# Designing a nanobody against CutA

The target is the divalent-cation tolerance protein CutA from Pseudomonadota: MRRVTTLLVLTNLPDQAAARSLAEQLVAARLAACVNILAPCRSVYRWQGEVETADEVPLLIKTSSERFAELAAAIRASHPYELPEVVALEIAAGLPEYLAWVTAETAPSA

The starting binder is a nanobody: QVQLVESGGGSVQPGESLRLSCQASGRSFSDLTMAWYRQAPGKQRELVARIWKNGATAYGDSAWGRFTISRDNTRNTVYLQMTSLNVEDTAVYYCNGGVYNDFTGKILEEYWGRGTQVTVSS

The target site includes a helical face running from Ala17 to Glu24, loops around Asp15 and Pro80, and strands bearing Tyr45 and Trp47. The binder meets it with CDR2, CDR3 and nearby framework residues. Numbering is sequential along each chain, without an antibody scheme.

Each trial mutates the incumbent, the best binder so far. All structures and binding effects are computed, and none has been tested experimentally.

## Trial 1

Problem: How does alanine 56 to histidine, in CDR2, compare with the incumbent?

Solution: It probably underperforms. The alanine rests against the target's Pro80, whereas the histidine variant cannot be placed reliably. A bulky, polar ring may fit poorly here.

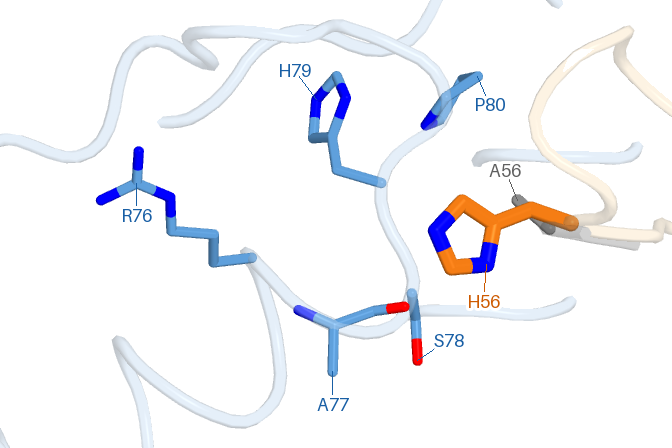
Alanine 56 to histidine near target Ser78, His79 and Pro80, with the old side chain gray, the new one orange and target residues blue. Here and below, any dashes link polar atoms that lie close in one sampled model; the text counts only contacts that most of the models share.

## Trial 2

Problem: Does predicted binding drop with alanine 58 to tyrosine, in CDR2?

Solution: Yes, it drops. The alanine nestles against the target's Ala17 and Ala18, and tyrosine leaves the binding arrangement uncertain. Such short side chains bring the surfaces close, probably leaving no room for a ring.

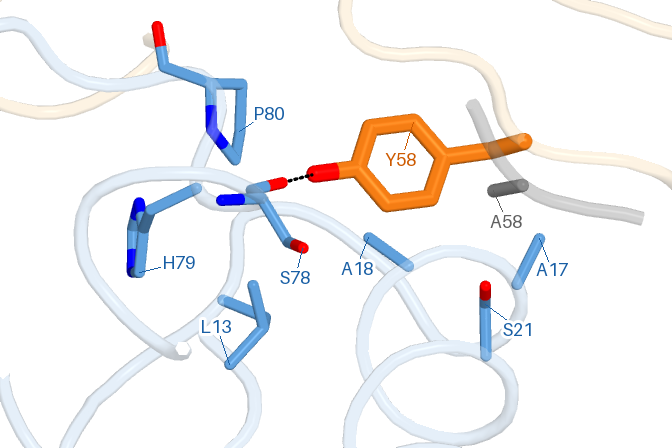
Alanine 58 to tyrosine near target Ala17, Ala18 and Ser21.

## Trial 3

Problem: What do arginine 50 to glutamine, threonine 57 to asparagine, aspartate 102 to glycine and threonine 104 to valine do together?

Solution: They leave predicted binding about unchanged. In CDR2, Gln50 gives up the salt bridge to target Asp15, while Asn57 gains a backbone hydrogen bond to target Ser21. In CDR3, Gly102 removes a negative charge beside target Glu82, and Val104 loses hydrogen bonds to target Tyr45 and Tyr81. The binder's Lys53 also pairs with that glutamate. Gains and losses may cancel, and the incumbent stays.

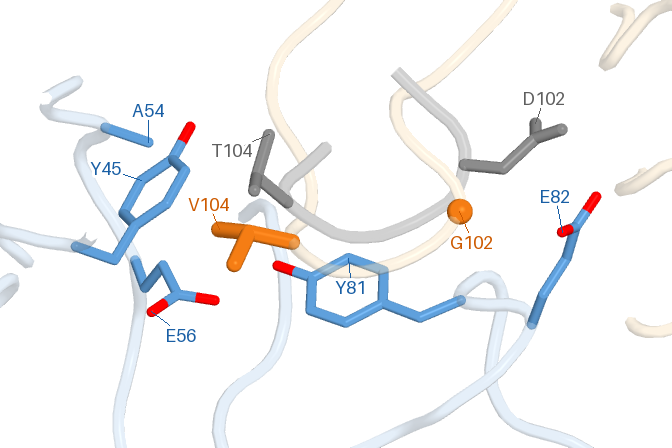
Threonine 104 to valine and aspartate 102 to glycine near target Tyr45, Tyr81 and Glu82.

## Trial 4

Problem: Is alanine 56 to valine an improvement over the incumbent?

Solution: Yes, it is a predicted improvement and is carried forward. Alanine reaches only the target's Pro80, while valine also meets Ser78 and His79. A compact, branched side chain seems to fill this space better, even though binder Asn54 loses its hold on target Pro80 and binder Tyr59 its bond to target Ser21.

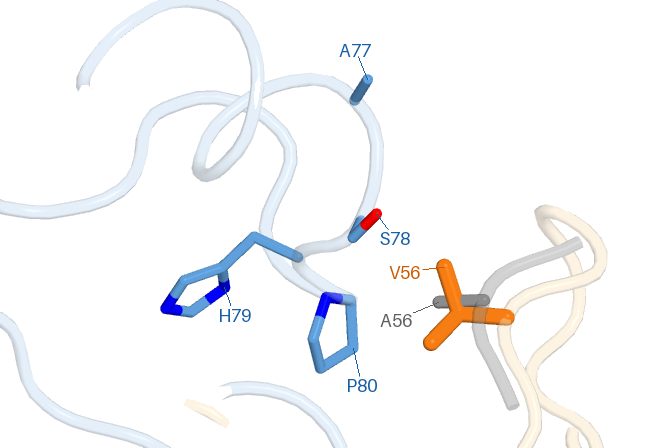
Alanine 56 to valine near target Ser78, His79 and Pro80.

## Trial 5

Problem: How does aspartate 102 to leucine fare against the incumbent?

Solution: It probably outperforms it, and becomes the new incumbent. Aspartate puts a negative charge beside the target's Glu82. Leucine keeps the hydrogen bond between their backbones and lies against the glutamate. Relief of repulsion and added contact may both help.

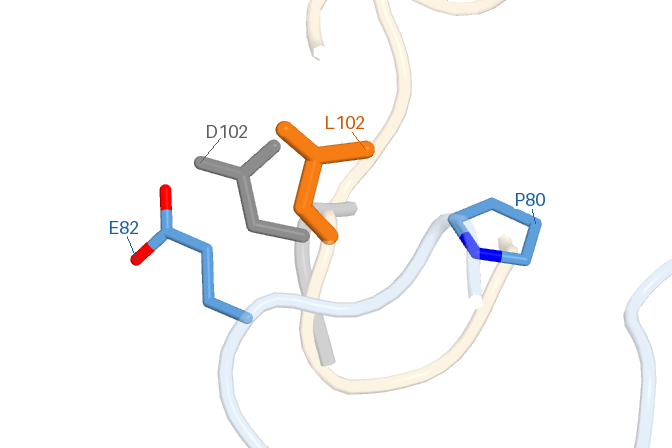
Aspartate 102 to leucine near target Pro80 and Glu82.

## Trial 6

Problem: Does predicted binding fall with leucine 102 to proline?

Solution: No, it holds roughly steady, and leucine stays. Proline preserves the backbone bond and side-chain contact with target Glu82 and also touches target Trp47. The position apparently tolerates either nonpolar shape.

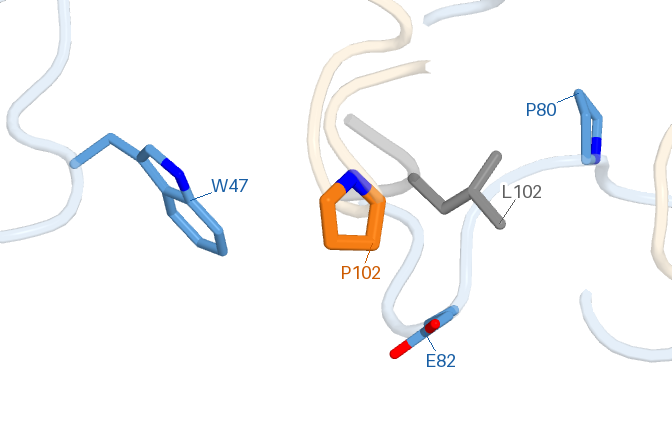
Leucine 102 to proline near target Trp47 and Glu82.

## Trial 7

Problem: What is the joint effect of tyrosine 59 to isoleucine, asparagine 101 to glycine, leucine 102 to glycine and phenylalanine 103 to arginine?

Solution: They enhance predicted binding, and all four are kept. Ile59 restores CDR2's backbone bond to target Ser21. In CDR3, Gly101 gives up contact with target Trp47, and Gly102 leaves target Glu82.

Phe103 lay against the target's Trp47, Glu82 and Leu83. Arg103 instead lies along target Tyr45 and Trp47, bonding through its backbone to target Glu52 and through its side chain to the backbone of target Leu83. The flexible glycines may let the loop resettle, but no single mutation can be credited.

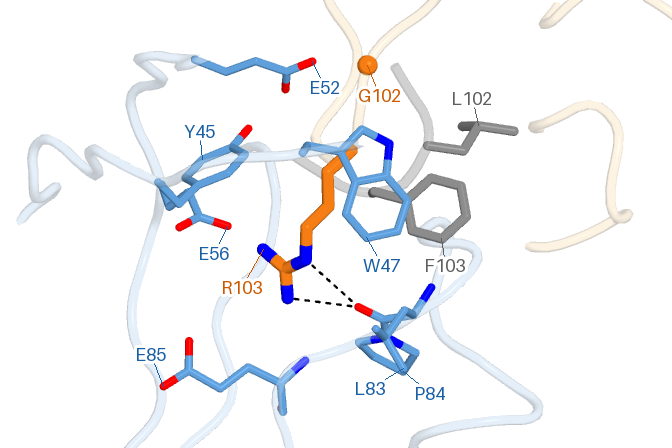
Phenylalanine 103 to arginine and leucine 102 to glycine near target Tyr45, Trp47, Glu52 and Leu83.

## Trial 8

Problem: Does arginine 103 to alanine improve on the incumbent?

Solution: No, it is a predicted step backward. Alanine still touches the target's Tyr45 and Trp47 and keeps the backbone bond to Glu52, but cannot bond to Leu83. Arginine's reach and polar tip therefore seem to matter.

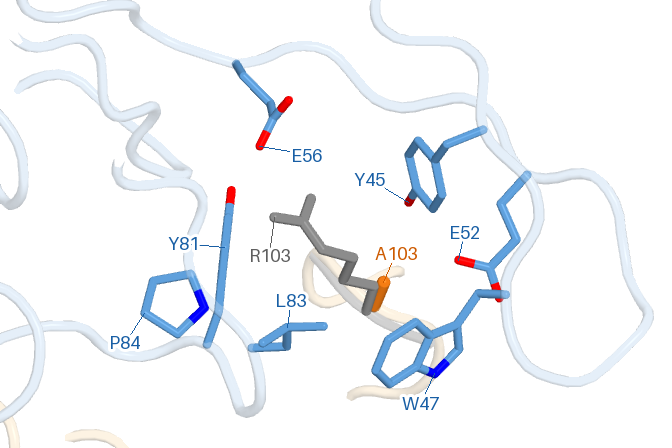
Arginine 103 to alanine near target Tyr45, Trp47 and Leu83.

## Trial 9

Problem: How does a variant with arginine 50 to lysine, threonine 57 to histidine, arginine 103 to lysine and threonine 104 to tyrosine compare?

Solution: It probably underperforms the incumbent by a wide margin. Both lysines retain the arginines' contacts, and His57, like threonine, only grazes target Ser21. Tyr104 loses the hydrogen bond to target Tyr45, but the contacts alone do not explain so large a decline.

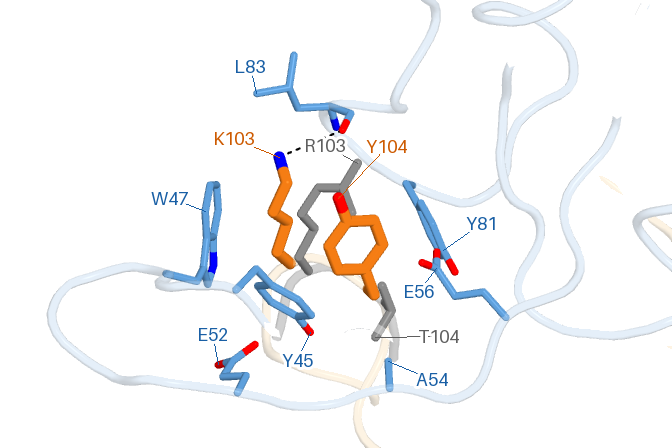
Arginine 103 to lysine and threonine 104 to tyrosine near target Tyr45, Trp47 and Tyr81.

## Trial 10

Problem: Does lysine 106 to arginine, in CDR3, lower predicted binding?

Solution: No, it stays about level, and lysine remains. Neither side chain makes lasting contact with the target, so exchanging one positive charge for another plausibly matters little.

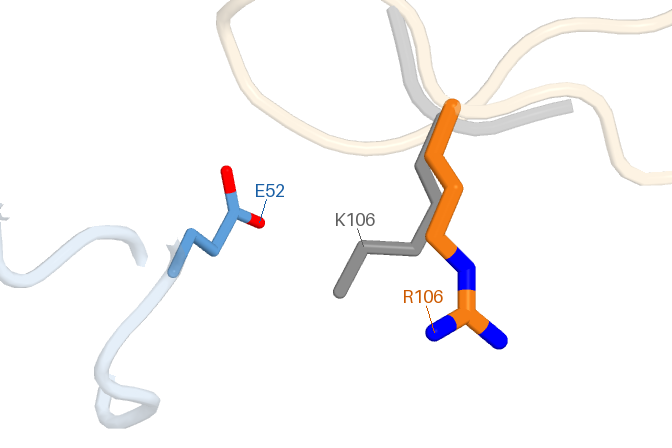
Lysine 106 to arginine, shown with target Glu52.

## Trial 11

Problem: What does threonine 104 to asparagine do to binding?

Solution: It is predicted to impair it. Threonine hydrogen-bonds to the target's Tyr45 and fits among Ala54, Glu56 and Tyr81. Asparagine keeps most of these neighbours but bonds to Glu56 instead, apparently a poor exchange.

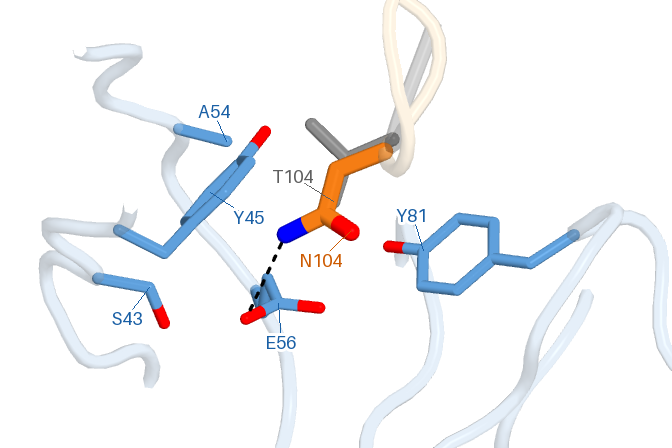
Threonine 104 to asparagine near target Tyr45, Glu56 and Tyr81.

## Trial 12

Problem: Is combining asparagine 54 to aspartate, valine 56 to isoleucine, alanine 58 to leucine and glycine 102 to serine an improvement?

Solution: No, it is a large predicted step backward, and no dependable arrangement emerges. The incumbent's Asn54 bonds to the backbone of target His79, a role that aspartate, normally unable to donate a side-chain hydrogen bond, may not fill. Positions 56 and 58 also grow at close contacts. This trial cannot separate the effects.

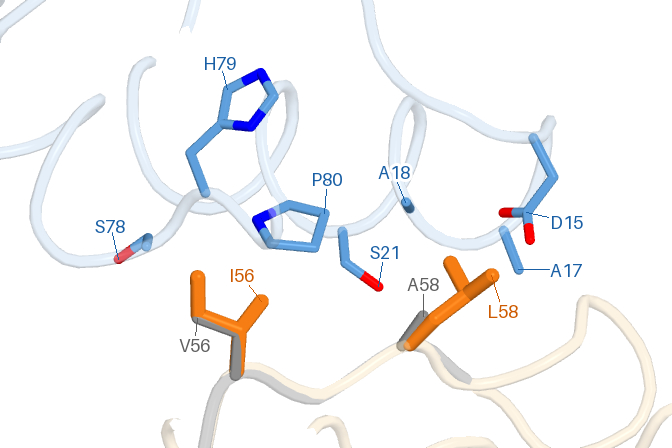
Valine 56 to isoleucine and alanine 58 to leucine, laid onto the earlier design's pose, near target Ala17, Ala18 and Pro80.

## Trial 13

Problem: How does threonine 104 to tyrosine perform on its own?

Solution: It probably underperforms the incumbent. The ring keeps threonine's neighbours and extends to target Ser43, but forfeits the hydrogen bond to target Tyr45. Asparagine loses that bond too, suggesting it is worth more than extra surface. This decline is smaller than in trial 9, so the other mutations likely contributed there.

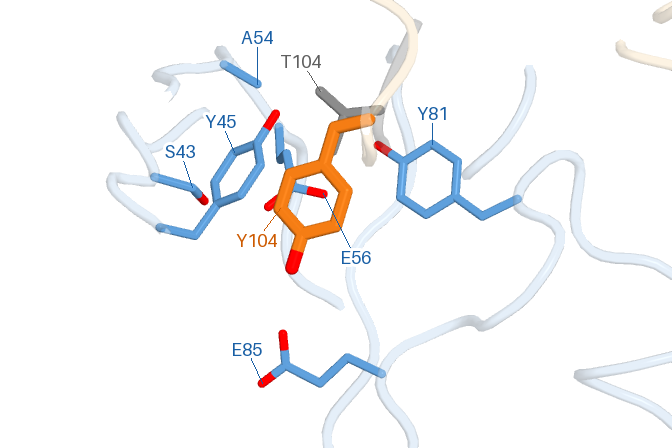
Threonine 104 to tyrosine near target Ser43, Tyr45 and Tyr81.

## Trial 14

Problem: Does predicted binding drop with alanine 58 to leucine alone?

Solution: Yes, it drops sharply. Alanine's snug contact with target Ala17 and Ala18 gives way to an uncertain placement. Both leucine and tyrosine fare poorly here, which points to size as the obstacle. This mutation could by itself account for trial 12.

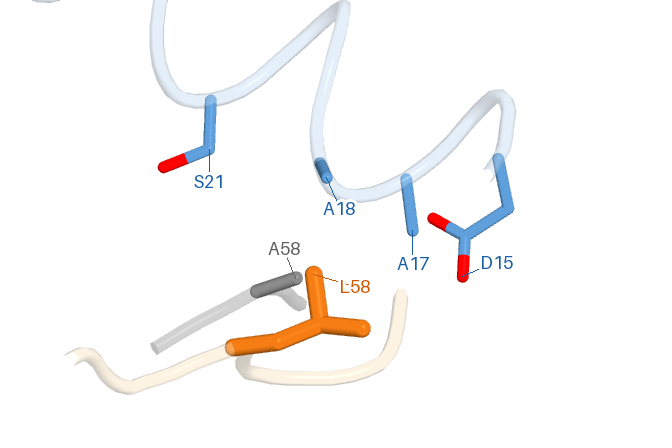
Alanine 58 to leucine near target Ala17 and Ala18.

## Trial 15

Problem: What follows from asparagine 54 to tyrosine, valine 56 to glutamate, arginine 103 to lysine and threonine 104 to serine together?

Solution: They severely impair predicted binding, leaving no trustworthy model of the complex. Tyr54 replaces the amide bonded to target His79, and Glu56 brings charge where valine met target Pro80. The CDR3 mutations are chemically milder, but none of the four can be singled out.

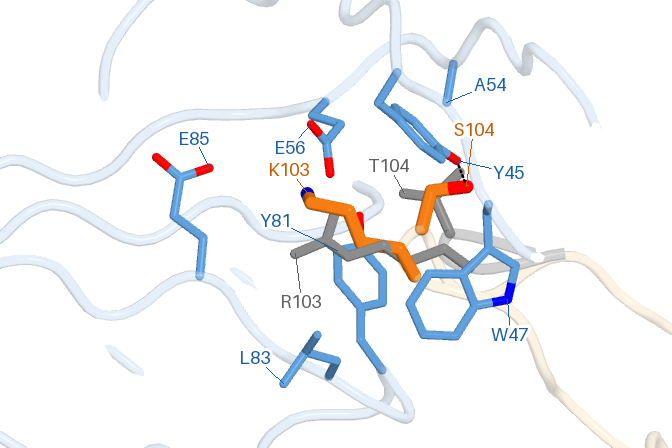
Threonine 104 to serine and arginine 103 to lysine near target Tyr45, Trp47 and Leu83.

## Trial 16

Problem: Is glycine 102 to arginine better than the incumbent?

Solution: No, it is predicted to be much worse. Glycine only brushes the target's Trp47 and Glu52, whereas arginine forms a salt bridge and backbone bond with target Glu82. However, the binder's Arg103 loses its backbone bond to target Glu52. The new pairing may pull CDR3 out of a better arrangement.

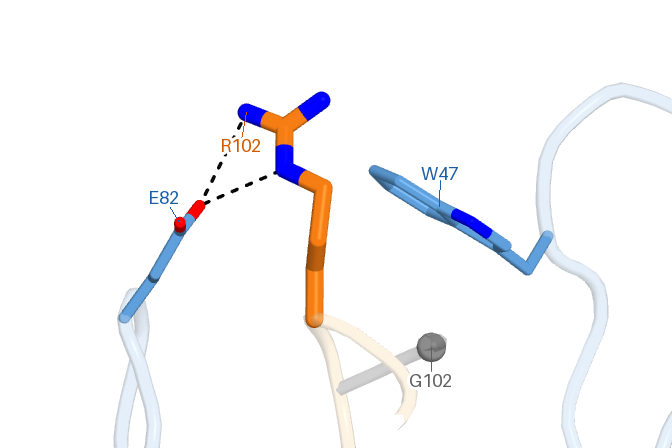
Glycine 102 to arginine near target Trp47 and Glu82, with the old binder laid onto the new pose.

## What this target wants

The best design is the incumbent from trial 7: QVQLVESGGGSVQPGESLRLSCQASGRSFSDLTMAWYRQAPGKQRELVARIWKNGVTAIGDSAWGRFTISRDNTRNTVYLQMTSLNVEDTAVYYCNGGVYGGRTGKILEEYWGRGTQVTVSS

It differs from the start at Val56, Ile59, Gly101, Gly102 and Arg103. Its predicted binding is far better, and its modelled interface is moderately confident.

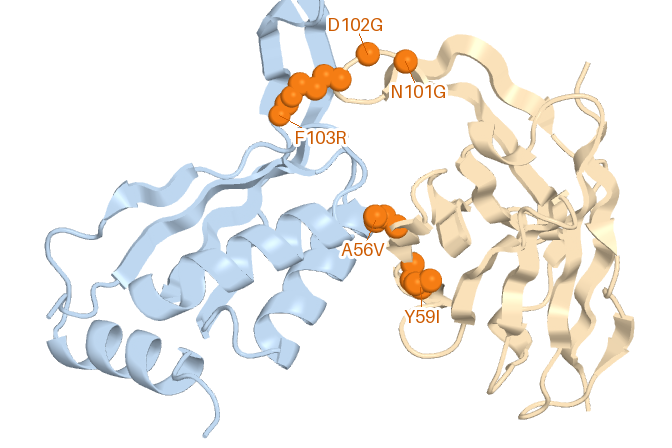
The whole final complex, with the target pale blue, the binder pale orange and side chains that differ from the start as orange spheres.

In the binder's CDR2, the predictions favor tiny alanine at 58, against the target's helix, and compact, nonpolar valine at 56, beside target Pro80. In CDR3, they favor arginine at 103, reaching past the target's aromatic rings to its Leu83 backbone, and threonine at 104, bonding to target Tyr45. Position 102 appears to suit uncharged residues, with glycine in the best loop.

Other modelled contacts support the interface, though none is tested alone. The binder's Arg50 and Asp61 form salt bridges with target Asp15 and Arg20, its Asn54 and Ile59 supply hydrogen bonds, and its Trp52 and Trp64 provide broad aromatic contact.

The predictions disfavor bulk at binder position 58, histidine at 56, aspartate or arginine at 102, alanine at 103, and replacements at 104 that sacrifice the bond to target Tyr45.